How does an antibody grip a surface where oily and charged side chains lie side by side? This site on a DUF985 domain-containing protein from Ignavibacteriota mixes phenylalanines, a methionine and a proline with acidic and basic residues. A binder has to cover nonpolar surface without stranding charges away from water.

The target sequence is: MKAEDWKKKLDLTPHPEGGYFKEVYRSNDFIKREGLPERYKSSRVFGTSIYFLLEGNQFSTFHKLESDETWHFYDGCSITIHMINQNGDYSFVRLGKSDDENEVLQFTIPRNTWFAAAPDNSESFSLVGCSVYPGFDFEDFKMGNQKELTEFFPQHQSLIKKFTKG

The starting antibody Fv is: VH: EVQLVQSGAEVKKPGSSVKVSCKASGGTINSLVSSWVRQAPGQGLEWMGGYFKTILTANYAQKFQGRVTITADESTSTAYMELSSLRSEDTAVYYCARYVHPDDDDEDDDDGIKEYWGQGTLVTVSS VL: DIQMTQSPSSLSASVGDRVTITCRASQSASHKLNWYQQKPGKAPKLLIYDVDDLLSGVPSRFSGSGSGTDFTLTISSLQPEDFATYYCQQILYYPFTFGQGTKLEIK

Here is the predicted structure of the unmutated complex.
């Protein structure tokens, strides 16, 4: 299947960070603030899941969450997730189906990690699932501003410039 | 102590534009969302749109798409709403509402949710 | 867009009564539903965030419940200062639509 086929089949719509998505699960139950770690300032559902698709010429802009997020590879070419932790240390992971030890089928991005992603083949696409625990809330999300991130992590200027919208 | 102060009432002709300001007074606030809500005479509340700091962009109700622009100036703690191509149906009181991120350090001892509202700005559109 | 329908549109009650106002969403709003109080000539005031989280300073006689498509605001013992118009608002998906309002009047 091609990217356009998936967009139609899964009813995907544009996402502010880049690419296309559809939320397919949001828990019916929620946890009140008193039952959550103190970093959460209001209630959260138990979890959420989306489909997320990037075409080869697109990227997921650097962003950070207050919660862990698991990515599952579904289809297309391999996709690289680029991470900068709070100490400024860079790491990456590749999601894909190959037997290569350097490709995994799923990966959980720890909270408080700046991360971006792009398909490894500009002529292809990557389809993944993303799950957040506790469930996604805009209060937990921060999109990276190119100037601010570069000032905070000057050693990563080239990477940040590539994966932010200036 | 912190208050949102909006610009004064305006009388406008059909086809013109209006720009309403909303400034924090008596302190500073770090708004997560700066929303604009209007209320026509005798009617209910209508969400027009808002600027969302977390995604660095504005989102608008479809009814106003193409006519409204919402911006924020963090250096002056001021939000703006501009509505163009005014018609008589746009006669309303326009409110700004600013949601403060619970995690932000605003020097209050309460980490709970805070939402501030301006006093409202009457915009009258008449020929 | 998610359409929000409040019931009733107006309500007459006496001081001390238990009052219930409902809000129905055309599609699920999950737990992302706020309640506002508005008195004539004043800006709206947020009472309840995320279904049942009372804002600081809101009297405990106010409570909220529900999830998905059906939500309820309850005032357990109506006071003279509670006569106002009440609005629900879903905040899950933009546009963040309001209900049409419920005017609560003294009987």
């Amino acid at each position: 299947m091609k990217a356009e086929d998936w967009k139609k089949k899964l009813d995907l719509t544009p996402h502010p960070e880049g690419g296309y998505f559809k939320e397919v699960y949001r828990s019916n139950d929620f946890i009140k603030r008193e039952g959550l770690p103190e970093r959460y300032k209001s209630s959260r559902v138990f979890g959420t899941s989306i489909y997320f698709l990037l075409e080869g010429n697109q990227f997921s802009t650097f962003h950070k969450l207050e919660s862990d997020e698991t990515w599952h590879f579904y289809d297309g070419c391999s996709i690289t997730i680029h991470m900068i932790n709070q100490n400024g240390d860079y790491s990456f992971v590749r999601l894909g189906k190959s037997d290569d030890e350097n490709e995994v089928l799923q990966f959980t991005i720890p909270r408080n990690t700046w991360f971006a992603a792009a398909p490894d083949n500009s002529e292809s696409f990557s389809l993944v699932g993303c799950s957040v625990y506790p469930g996604f809330d805009f209060e937990d999300f921060k999109m990276g501003n190119q100037k601010e991130l570069t000032e905070f992590f000057p050693q990563h200027q080239s990477l940040i410039k590539k994966f932010t919208k200036g | 102590e912190v208050q949102l102060v909006q610009s004064g009432a305006e009388v406008k002709k059909p086809g013109s534009s209006v720009k309403v300001s909303c400034k924090a007074s008596g302190g500073t606030i770090n708004s997560l969302v700066s929303s604009w809500v209007r209320q026509a005479p005798g009617q209910g509340l209508e969400w027009m749109g808002g600027y969302f700091k977390t995604i660095l962009t504005a989102n608008y109700a479809q009814k106003f798409q193409g006519r409204v622009t919402i911006t924020a100036d963090e250096s002056t703690s001021t939000a703006y709403m501009e509505l163009s191509s005014l018609r008589s149906e746009d006669t309303a009181v326009y409110y700004c509402a600013r949601y403060v991120h619970p995690d932000d350090d605003d020097e209050d001892d309460d980490d709970g949710i805070k939402e501030y509202w301006g006093q409202g700005t009457l915009v009258t559109v008449s020929s | 867009d998610i359409q929000m329908t409040q019931s009733p549109s107006s309500l007459s009650a006496s001081v001390g009564d238990r009052v219930t106002i409902t809000c129905r969403a055309s599609q699920s709003a999950s737990h992302k539903l706020n309640w506002y109080q508005q008195k004539p000539g004043k800006a709206p005031k947020l009472l309840i965030y995320d279904v049942d989280d009372l804002l600081s300073g809101v009297p405990s006689r106010f409570s909220g419940s529900g999830s998905g498509t059906d939500f309820t605001l309850t005032i357990s013992s109506l006071q003279p200062e509670d006569f106002a118009t009440y609005y629900c608002q879903q905040i899950l998906y933009y546009p963040f639509t309001f209900g049409q309002g419920t005017k609560l009047e003294i009987k």

Residues are numbered sequentially along each chain, not by an antibody convention. Every complex here is a prediction, and every effect on binding is computed from that model, not measured. Each step alters the parent sequence, meaning the best design so far.

## Step 1: a CDR-L1 serine

Light-chain S30 only grazes target R26, S27 and V45. What comes of S30->G?

The design ranks worse, and the serine stays. Glycine keeps no consistent contact with the target. Those faint contacts may matter, or glycine's extra backbone freedom may loosen the loop.

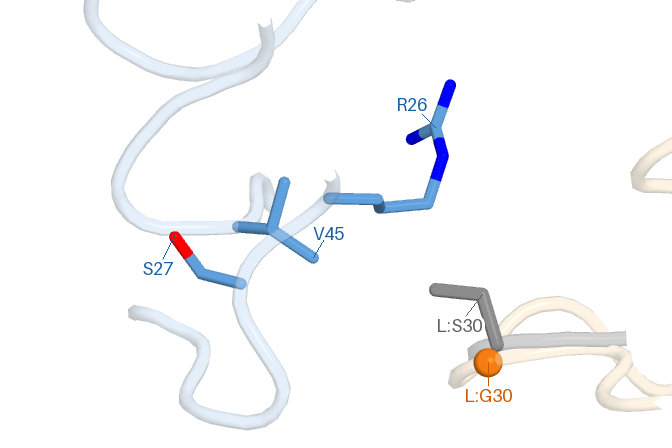
Light-chain S30->G beside target R26, S27 and V45, with the old side chain gray, the new one orange and target residues blue. Dashes in these pictures mark polar contacts in a single prediction; the text follows the consensus of the predictions, so the two can differ.

## Step 2: a larger ring in CDR-L3

Light-chain F96 has no lasting contact with the target. Does F96->W change anything?

It ranks better and joins the parent sequence. The tryptophan rests against target F138, probably because its larger ring system spans a gap that phenylalanine cannot. Elsewhere, heavy-chain D104 gains a salt bridge to target K41, and heavy-chain I113 meets target K41 and S42.

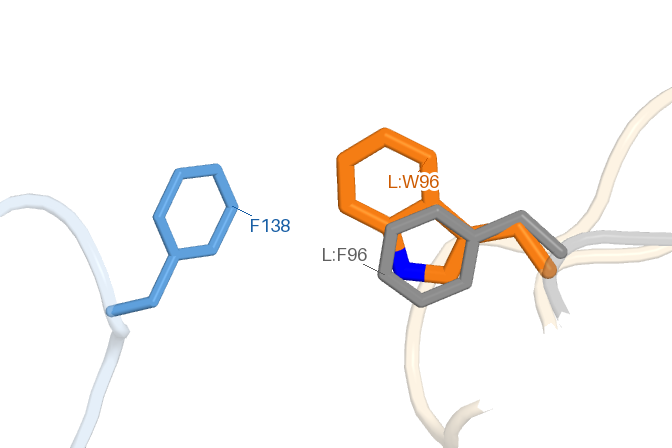
Light-chain F96->W with target F138.

## Step 3: lysines and a phenylalanine

Heavy-chain L32 and Y99 both lie against target F138 and E139, with Y99 hydrogen-bonded to E139. Light-chain Y49, in the framework, touches target S42. How does heavy-chain L32->K + heavy-chain Y99->K + light-chain Y49->F fare?

The combination ranks worse and is dropped. The antibody docks differently, with heavy-chain K32 against target D100 and E101 and the other new residues holding no stable contact. Putting charges in place of the nonpolar cover over F138 is a plausible cause, though no substitution is isolated.

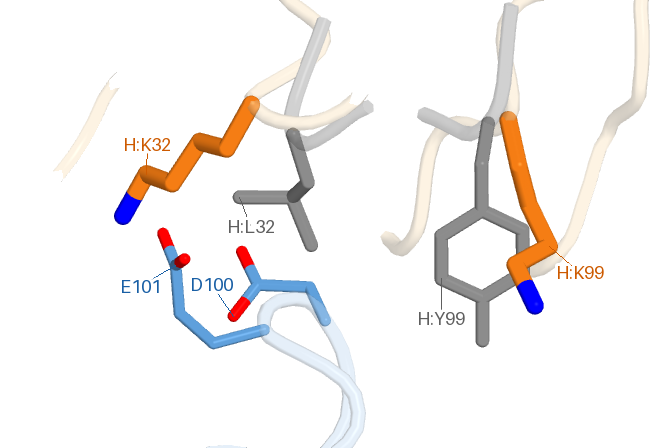
Heavy-chain L32->K + Y99->K with target D100 and E101, the old binder laid onto the new pose.

## Step 4: more bulk, less charge

Besides heavy-chain Y99 on target F138 and E139, the parent sequence has light-chain D50 hydrogen-bonded to target S43 and light-chain D53 salt-bridged to target K32. What follows from heavy-chain Y99->W + light-chain D50->S + light-chain D53->T?

This design ranks far worse and is discarded. No reliable complex emerges, so there are no new contacts to read. Tryptophan lacks the tyrosine hydroxyl and threonine cannot form a salt bridge, but the blame cannot be divided.

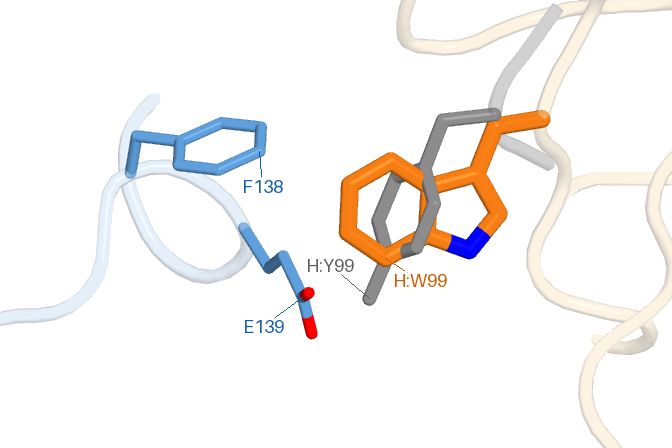
Heavy-chain Y99->W with target F138 and E139.

## Step 5: a CDR-L1 histidine

Light-chain H31 sits against target F30 and V45 and hydrogen-bonds to target S43. What does H31->I do?

It ranks far worse, so histidine remains. Isoleucine finds no steady partner, and the interface shifts. Heavy-chain F52 and T54 gain contacts with target F138, and light-chain K32 with target S42, while heavy-chain L32, I55 and I113 lose target E139, M143 and K41, respectively. This spot seems to suit a flat ring that can also hydrogen-bond.

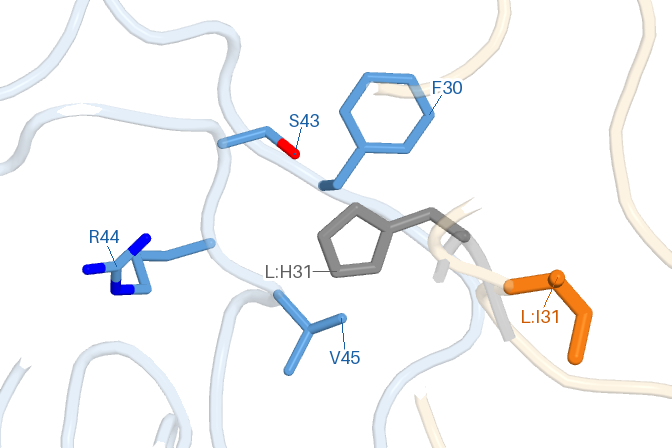
Light-chain H31->I with target F30, S43, R44 and V45.

## Step 6: across CDR-H2 and CDR-H3

Heavy-chain L56 covers target M143 and N145, heavy-chain D111 brushes target R33 and K41, and heavy-chain I113 leans on target K41 and S42. Where does L56->Y + D111->W + I113->S land?

It ranks about the same, leaving the parent sequence unchanged. Tyrosine keeps leucine's partners, tryptophan settles against R33 and K41, and serine loses touch with the target. A gain and a loss may be cancelling.

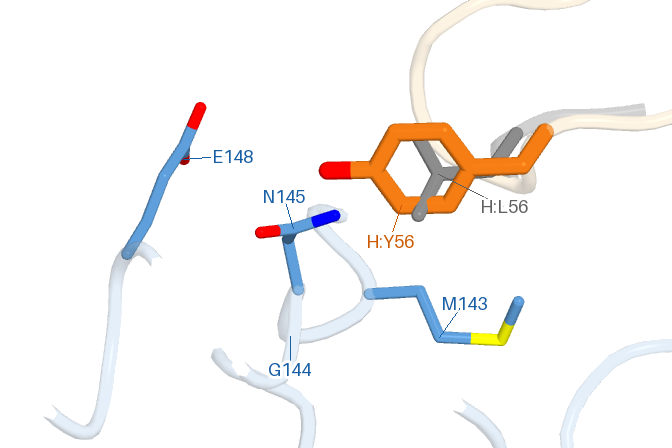
Heavy-chain L56->Y with target M143, G144, N145 and E148.

## Step 7: a ring in CDR-H2

Heavy-chain I55 contacts the nonpolar cluster of target P16, F141 and M143. How does I55->Y compare?

The tyrosine ranks far better and is carried forward. It keeps P16 and F141 and trades M143 for target F138. A broad aromatic face probably fits well among proline and phenylalanine rings. The gain comes even though heavy-chain T54 loses target F141, heavy-chain I113 loses target S42, and heavy-chain D104 gives up its salt bridge.

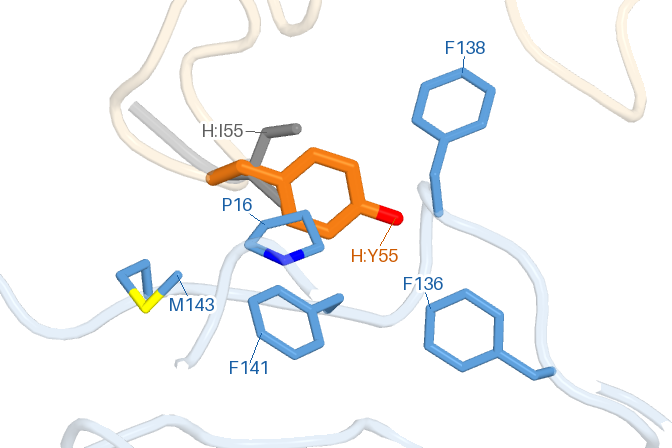
Heavy-chain I55->Y with target P16, F138, F141 and M143.

## Step 8: redistributing charge

Heavy-chain Y55 now touches target P16, F138 and F141. Light-chain S30 skims target R26, S27 and V45, and light-chain D52 skims target F30 and K32. What happens with heavy-chain Y55->E + light-chain S30->K + light-chain D52->S?

The result ranks worse and is not kept. Glutamate retains P16 and F141 but loses F138. Lysine lies along R26 and hydrogen-bonds to its backbone and to target N28, while serine just reaches K32. A carboxylate in the nonpolar cluster may cost more than the new bonds return, although the effects are confounded.

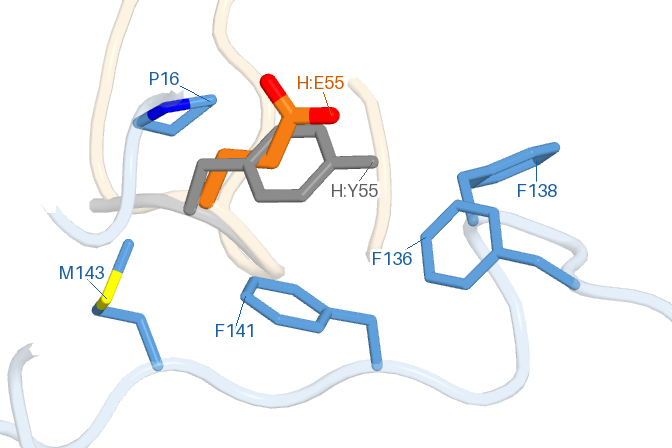
Heavy-chain Y55->E with target P16, F138 and F141.

## Step 9: leucine, asparagine and aspartate

Heavy-chain Y55 occupies the same cluster, light-chain D50 hydrogen-bonds to target S43 near the like charge of target D137, and light-chain L92 rests on target R26. How does heavy-chain Y55->L + light-chain D50->N + light-chain L92->D rank?

Far worse, and the parent sequence stands. Leucine holds only target F141, asparagine keeps the S43 bond, and aspartate forms a salt bridge with R26. Lost ring contacts with target P16 and F138 are a likely cost, but the light-chain substitutions may contribute.

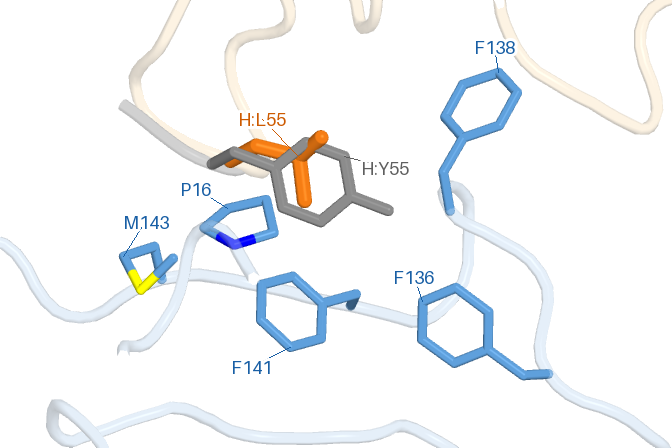
Heavy-chain Y55->L with target P16, F138 and F141.

## Step 10: an arginine in CDR-H1

Heavy-chain L32 lies against the acidic target E139. What is the effect of L32->R?

The design ranks worse, so leucine is retained. Arginine hydrogen-bonds to the backbone of E139 without forming a salt bridge. Light-chain Y49 gains contact with E139, and light-chain D50 loses its bond to target S43. As with the earlier lysine, a long charged side chain seems less suitable here than a compact nonpolar one.

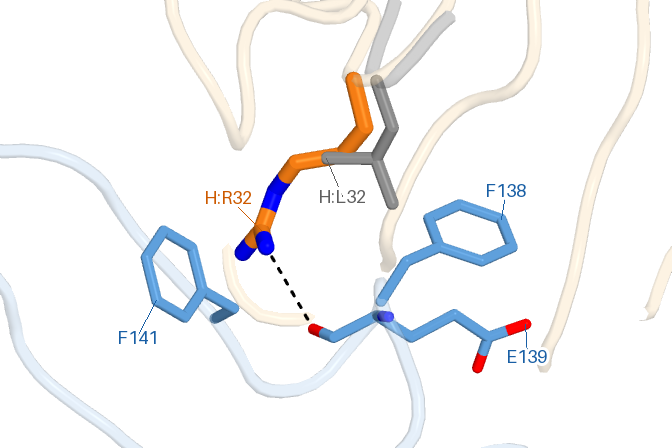
Heavy-chain L32->R with target F138, E139 and F141.

## Step 11: a proline and two tyrosines

Heavy-chain P102 touches target K41, light-chain Y49 touches target S42, and light-chain Y93 hydrogen-bonds to target E23. What results from heavy-chain P102->I + light-chain Y49->T + light-chain Y93->F?

The set ranks better, and all three enter the parent sequence. Isoleucine only grazes K41, and neither threonine nor phenylalanine keeps a regular contact, so the local contacts do not explain the gain. It may be indirect: heavy-chain D111 gains a salt bridge with target K41, and light-chain D50 a hydrogen bond to the backbone of target S43.

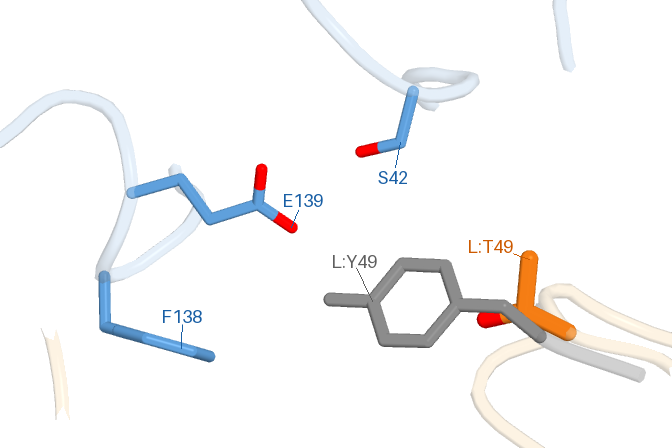
Light-chain Y49->T with target S42, F138 and E139.

## Step 12: a lysine in CDR-H2

Heavy-chain L56 lies over target M143 and N145. How does L56->K do?

It ranks far worse and is set aside. Lysine touches the same residues, while heavy-chain D111 loses a salt bridge with target R33. Since a design with tyrosine here holds its rank, the trouble is more likely charge beside the methionine than size.

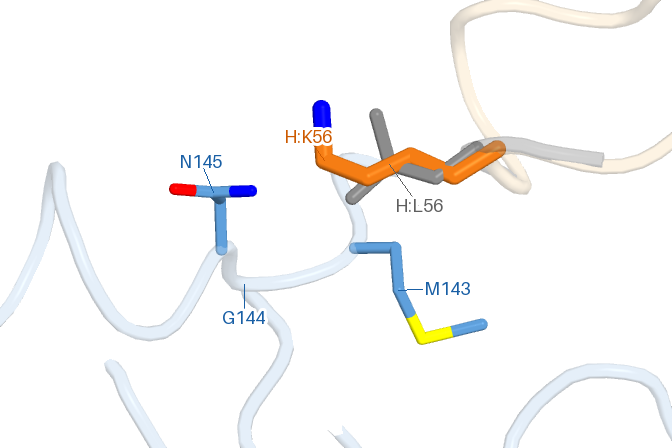
Heavy-chain L56->K with target M143, G144 and N145.

## Step 13: isoleucine in CDR-H2

Heavy-chain Y55 still meets target P16, F138 and F141. What does the reversal Y55->I do in the present parent sequence?

The reversal ranks worse, and tyrosine stays. Isoleucine again touches target P16, F141 and M143 but misses F138. This lone substitution supports the idea that the ring earns its place by reaching F138.

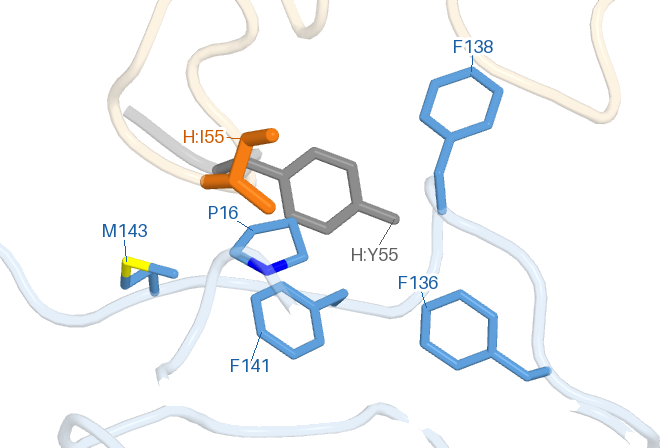
Heavy-chain Y55->I with target P16, F138, F141 and M143.

## Step 14: an isomer in CDR-H3

Heavy-chain I102 makes only glancing contact with target K41. Does I102->L matter?

The ranking is essentially level, and isoleucine is kept. Leucine has no persistent contact, and heavy-chain D103 loses a salt bridge to K41. Side-chain branching appears to matter little at this peripheral position.

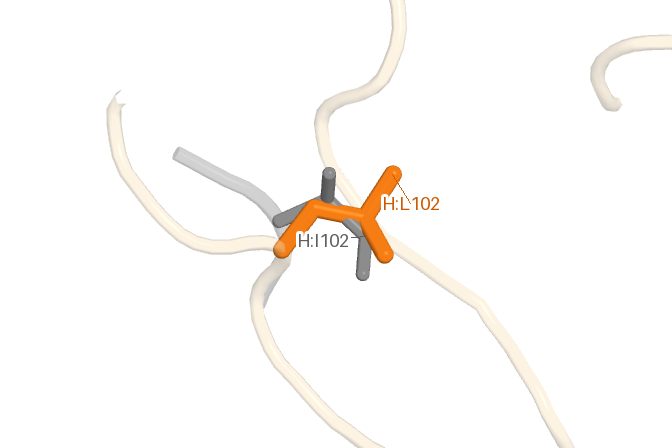
Heavy-chain I102->L, with no target residue near enough to draw.

## Step 15: an aspartate in CDR-H1

Heavy-chain V33 sits against target F138. What becomes of the design with V33->D?

It ranks far worse, and valine remains. The antibody can no longer be placed on the target with confidence. Aspartate would presumably have to shed water to lie against the phenyl ring, which offers little to compensate its charge.

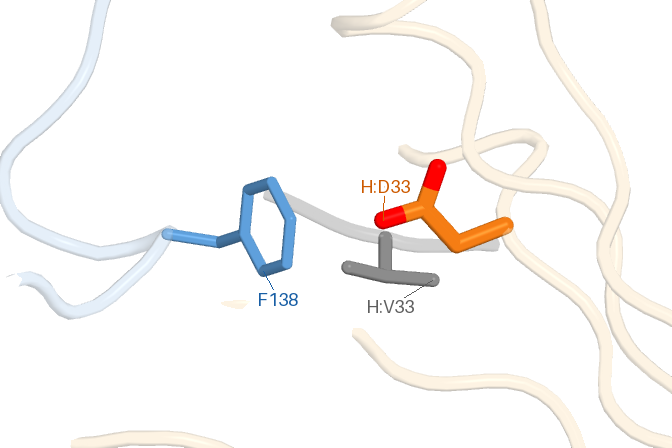
Heavy-chain V33->D with target F138.

## Step 16: one base for another

Light-chain K32 forms a salt bridge with target D137. How does K32->R compare?

The two rank about equally, and the parent sequence keeps lysine. Arginine pairs with target E139 as well as D137, while heavy-chain I113 gains target S42 and light-chain H31 target S43. A positive charge may be all this position needs, with further ion pairing offset by the cost of displacing water.

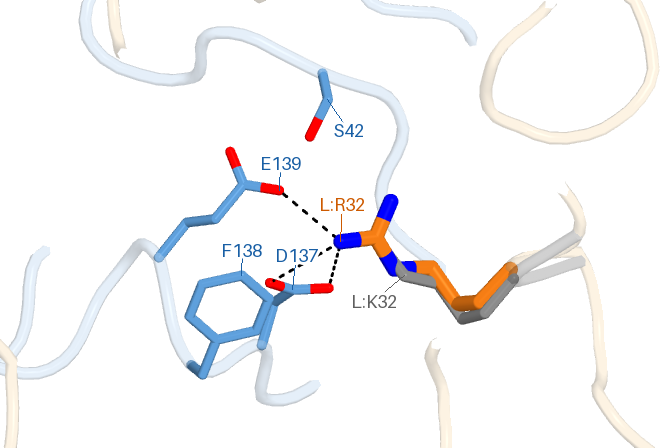
Light-chain K32->R with target S42, D137, F138 and E139.

## Step 17: histidines and a methionine

Heavy-chain Y99 covers target F138 and hydrogen-bonds to target E139. Heavy-chain D111 forms salt bridges with target R33 and K41, near the acidic target E38, and light-chain S30 brushes target R26, S27 and V45. What does heavy-chain Y99->H + heavy-chain D111->H + light-chain S30->M bring?

The design ranks far worse and is not adopted. Its predicted complex is too uncertain to show contacts. Less cover over F138 and the loss of the aspartate's charge are both plausible causes, and the methionine cannot be cleared either.

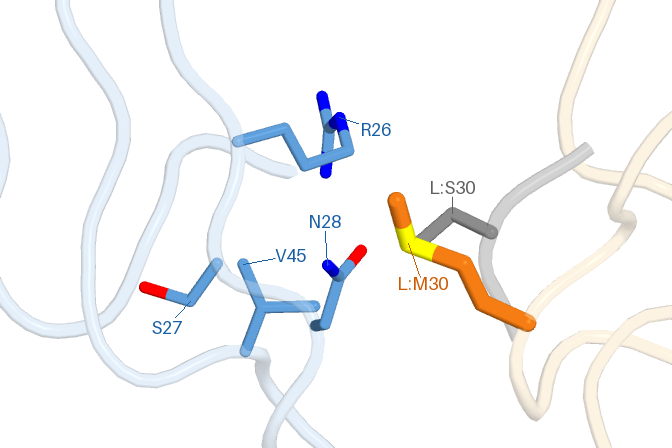
Light-chain S30->M with target R26, S27, N28 and V45.

## What the predictions favor

The best design overall carries heavy-chain I55->Y + P102->I and light-chain Y49->T + Y93->F + F96->W. It ranks far better than the start, and its interface is predicted with confidence.

Its sequence is: VH: EVQLVQSGAEVKKPGSSVKVSCKASGGTINSLVSSWVRQAPGQGLEWMGGYFKTYLTANYAQKFQGRVTITADESTSTAYMELSSLRSEDTAVYYCARYVHIDDDDEDDDDGIKEYWGQGTLVTVSS VL: DIQMTQSPSSLSASVGDRVTITCRASQSASHKLNWYQQKPGKAPKLLITDVDDLLSGVPSRFSGSGSGTDFTLTISSLQPEDFATYYCQQILFYPWTFGQGTKLEIK

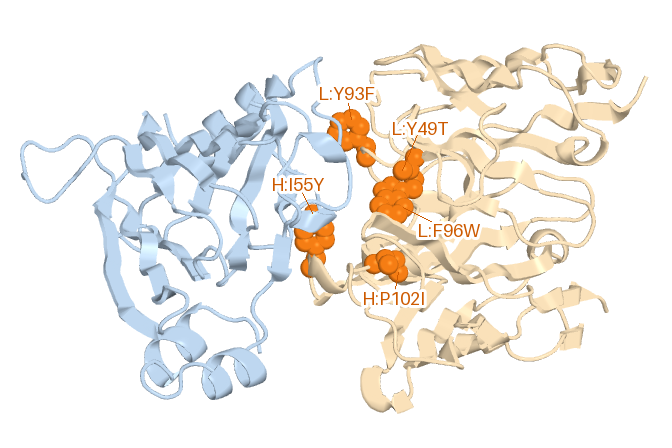
The whole final complex, with the target pale blue, the binder pale orange and side chains that differ from the start as orange spheres.

The predictions favor an uncharged, largely aromatic enclosure for target F138: tyrosine at heavy-chain 55, tryptophan at light-chain 96 and a small nonpolar residue at heavy-chain 33. Heavy-chain Y99 joins them and hydrogen-bonds to target E139, though it is only ever replaced alongside other substitutions. Leucines suit the flanking heavy-chain positions 32 and 56, and heavy-chain T54 pairs backbone to backbone with target M143.

Around that core, the modelled interface matches polar partners. It has a base at light-chain 32 for target D137, acids at heavy-chain 103 and 111 for target K41, and acids at light-chain 52 and 53 for target K32. Histidine is favored over isoleucine at light-chain 31, beside target F30, and serine over glycine at light-chain 30.

Above all, the predictions advise against charge at heavy-chain 32, 33 and 56, and probably at 55 and 99, and against giving up the ring at heavy-chain 55. An added salt bridge or hydrogen bond does not by itself mean stronger predicted binding.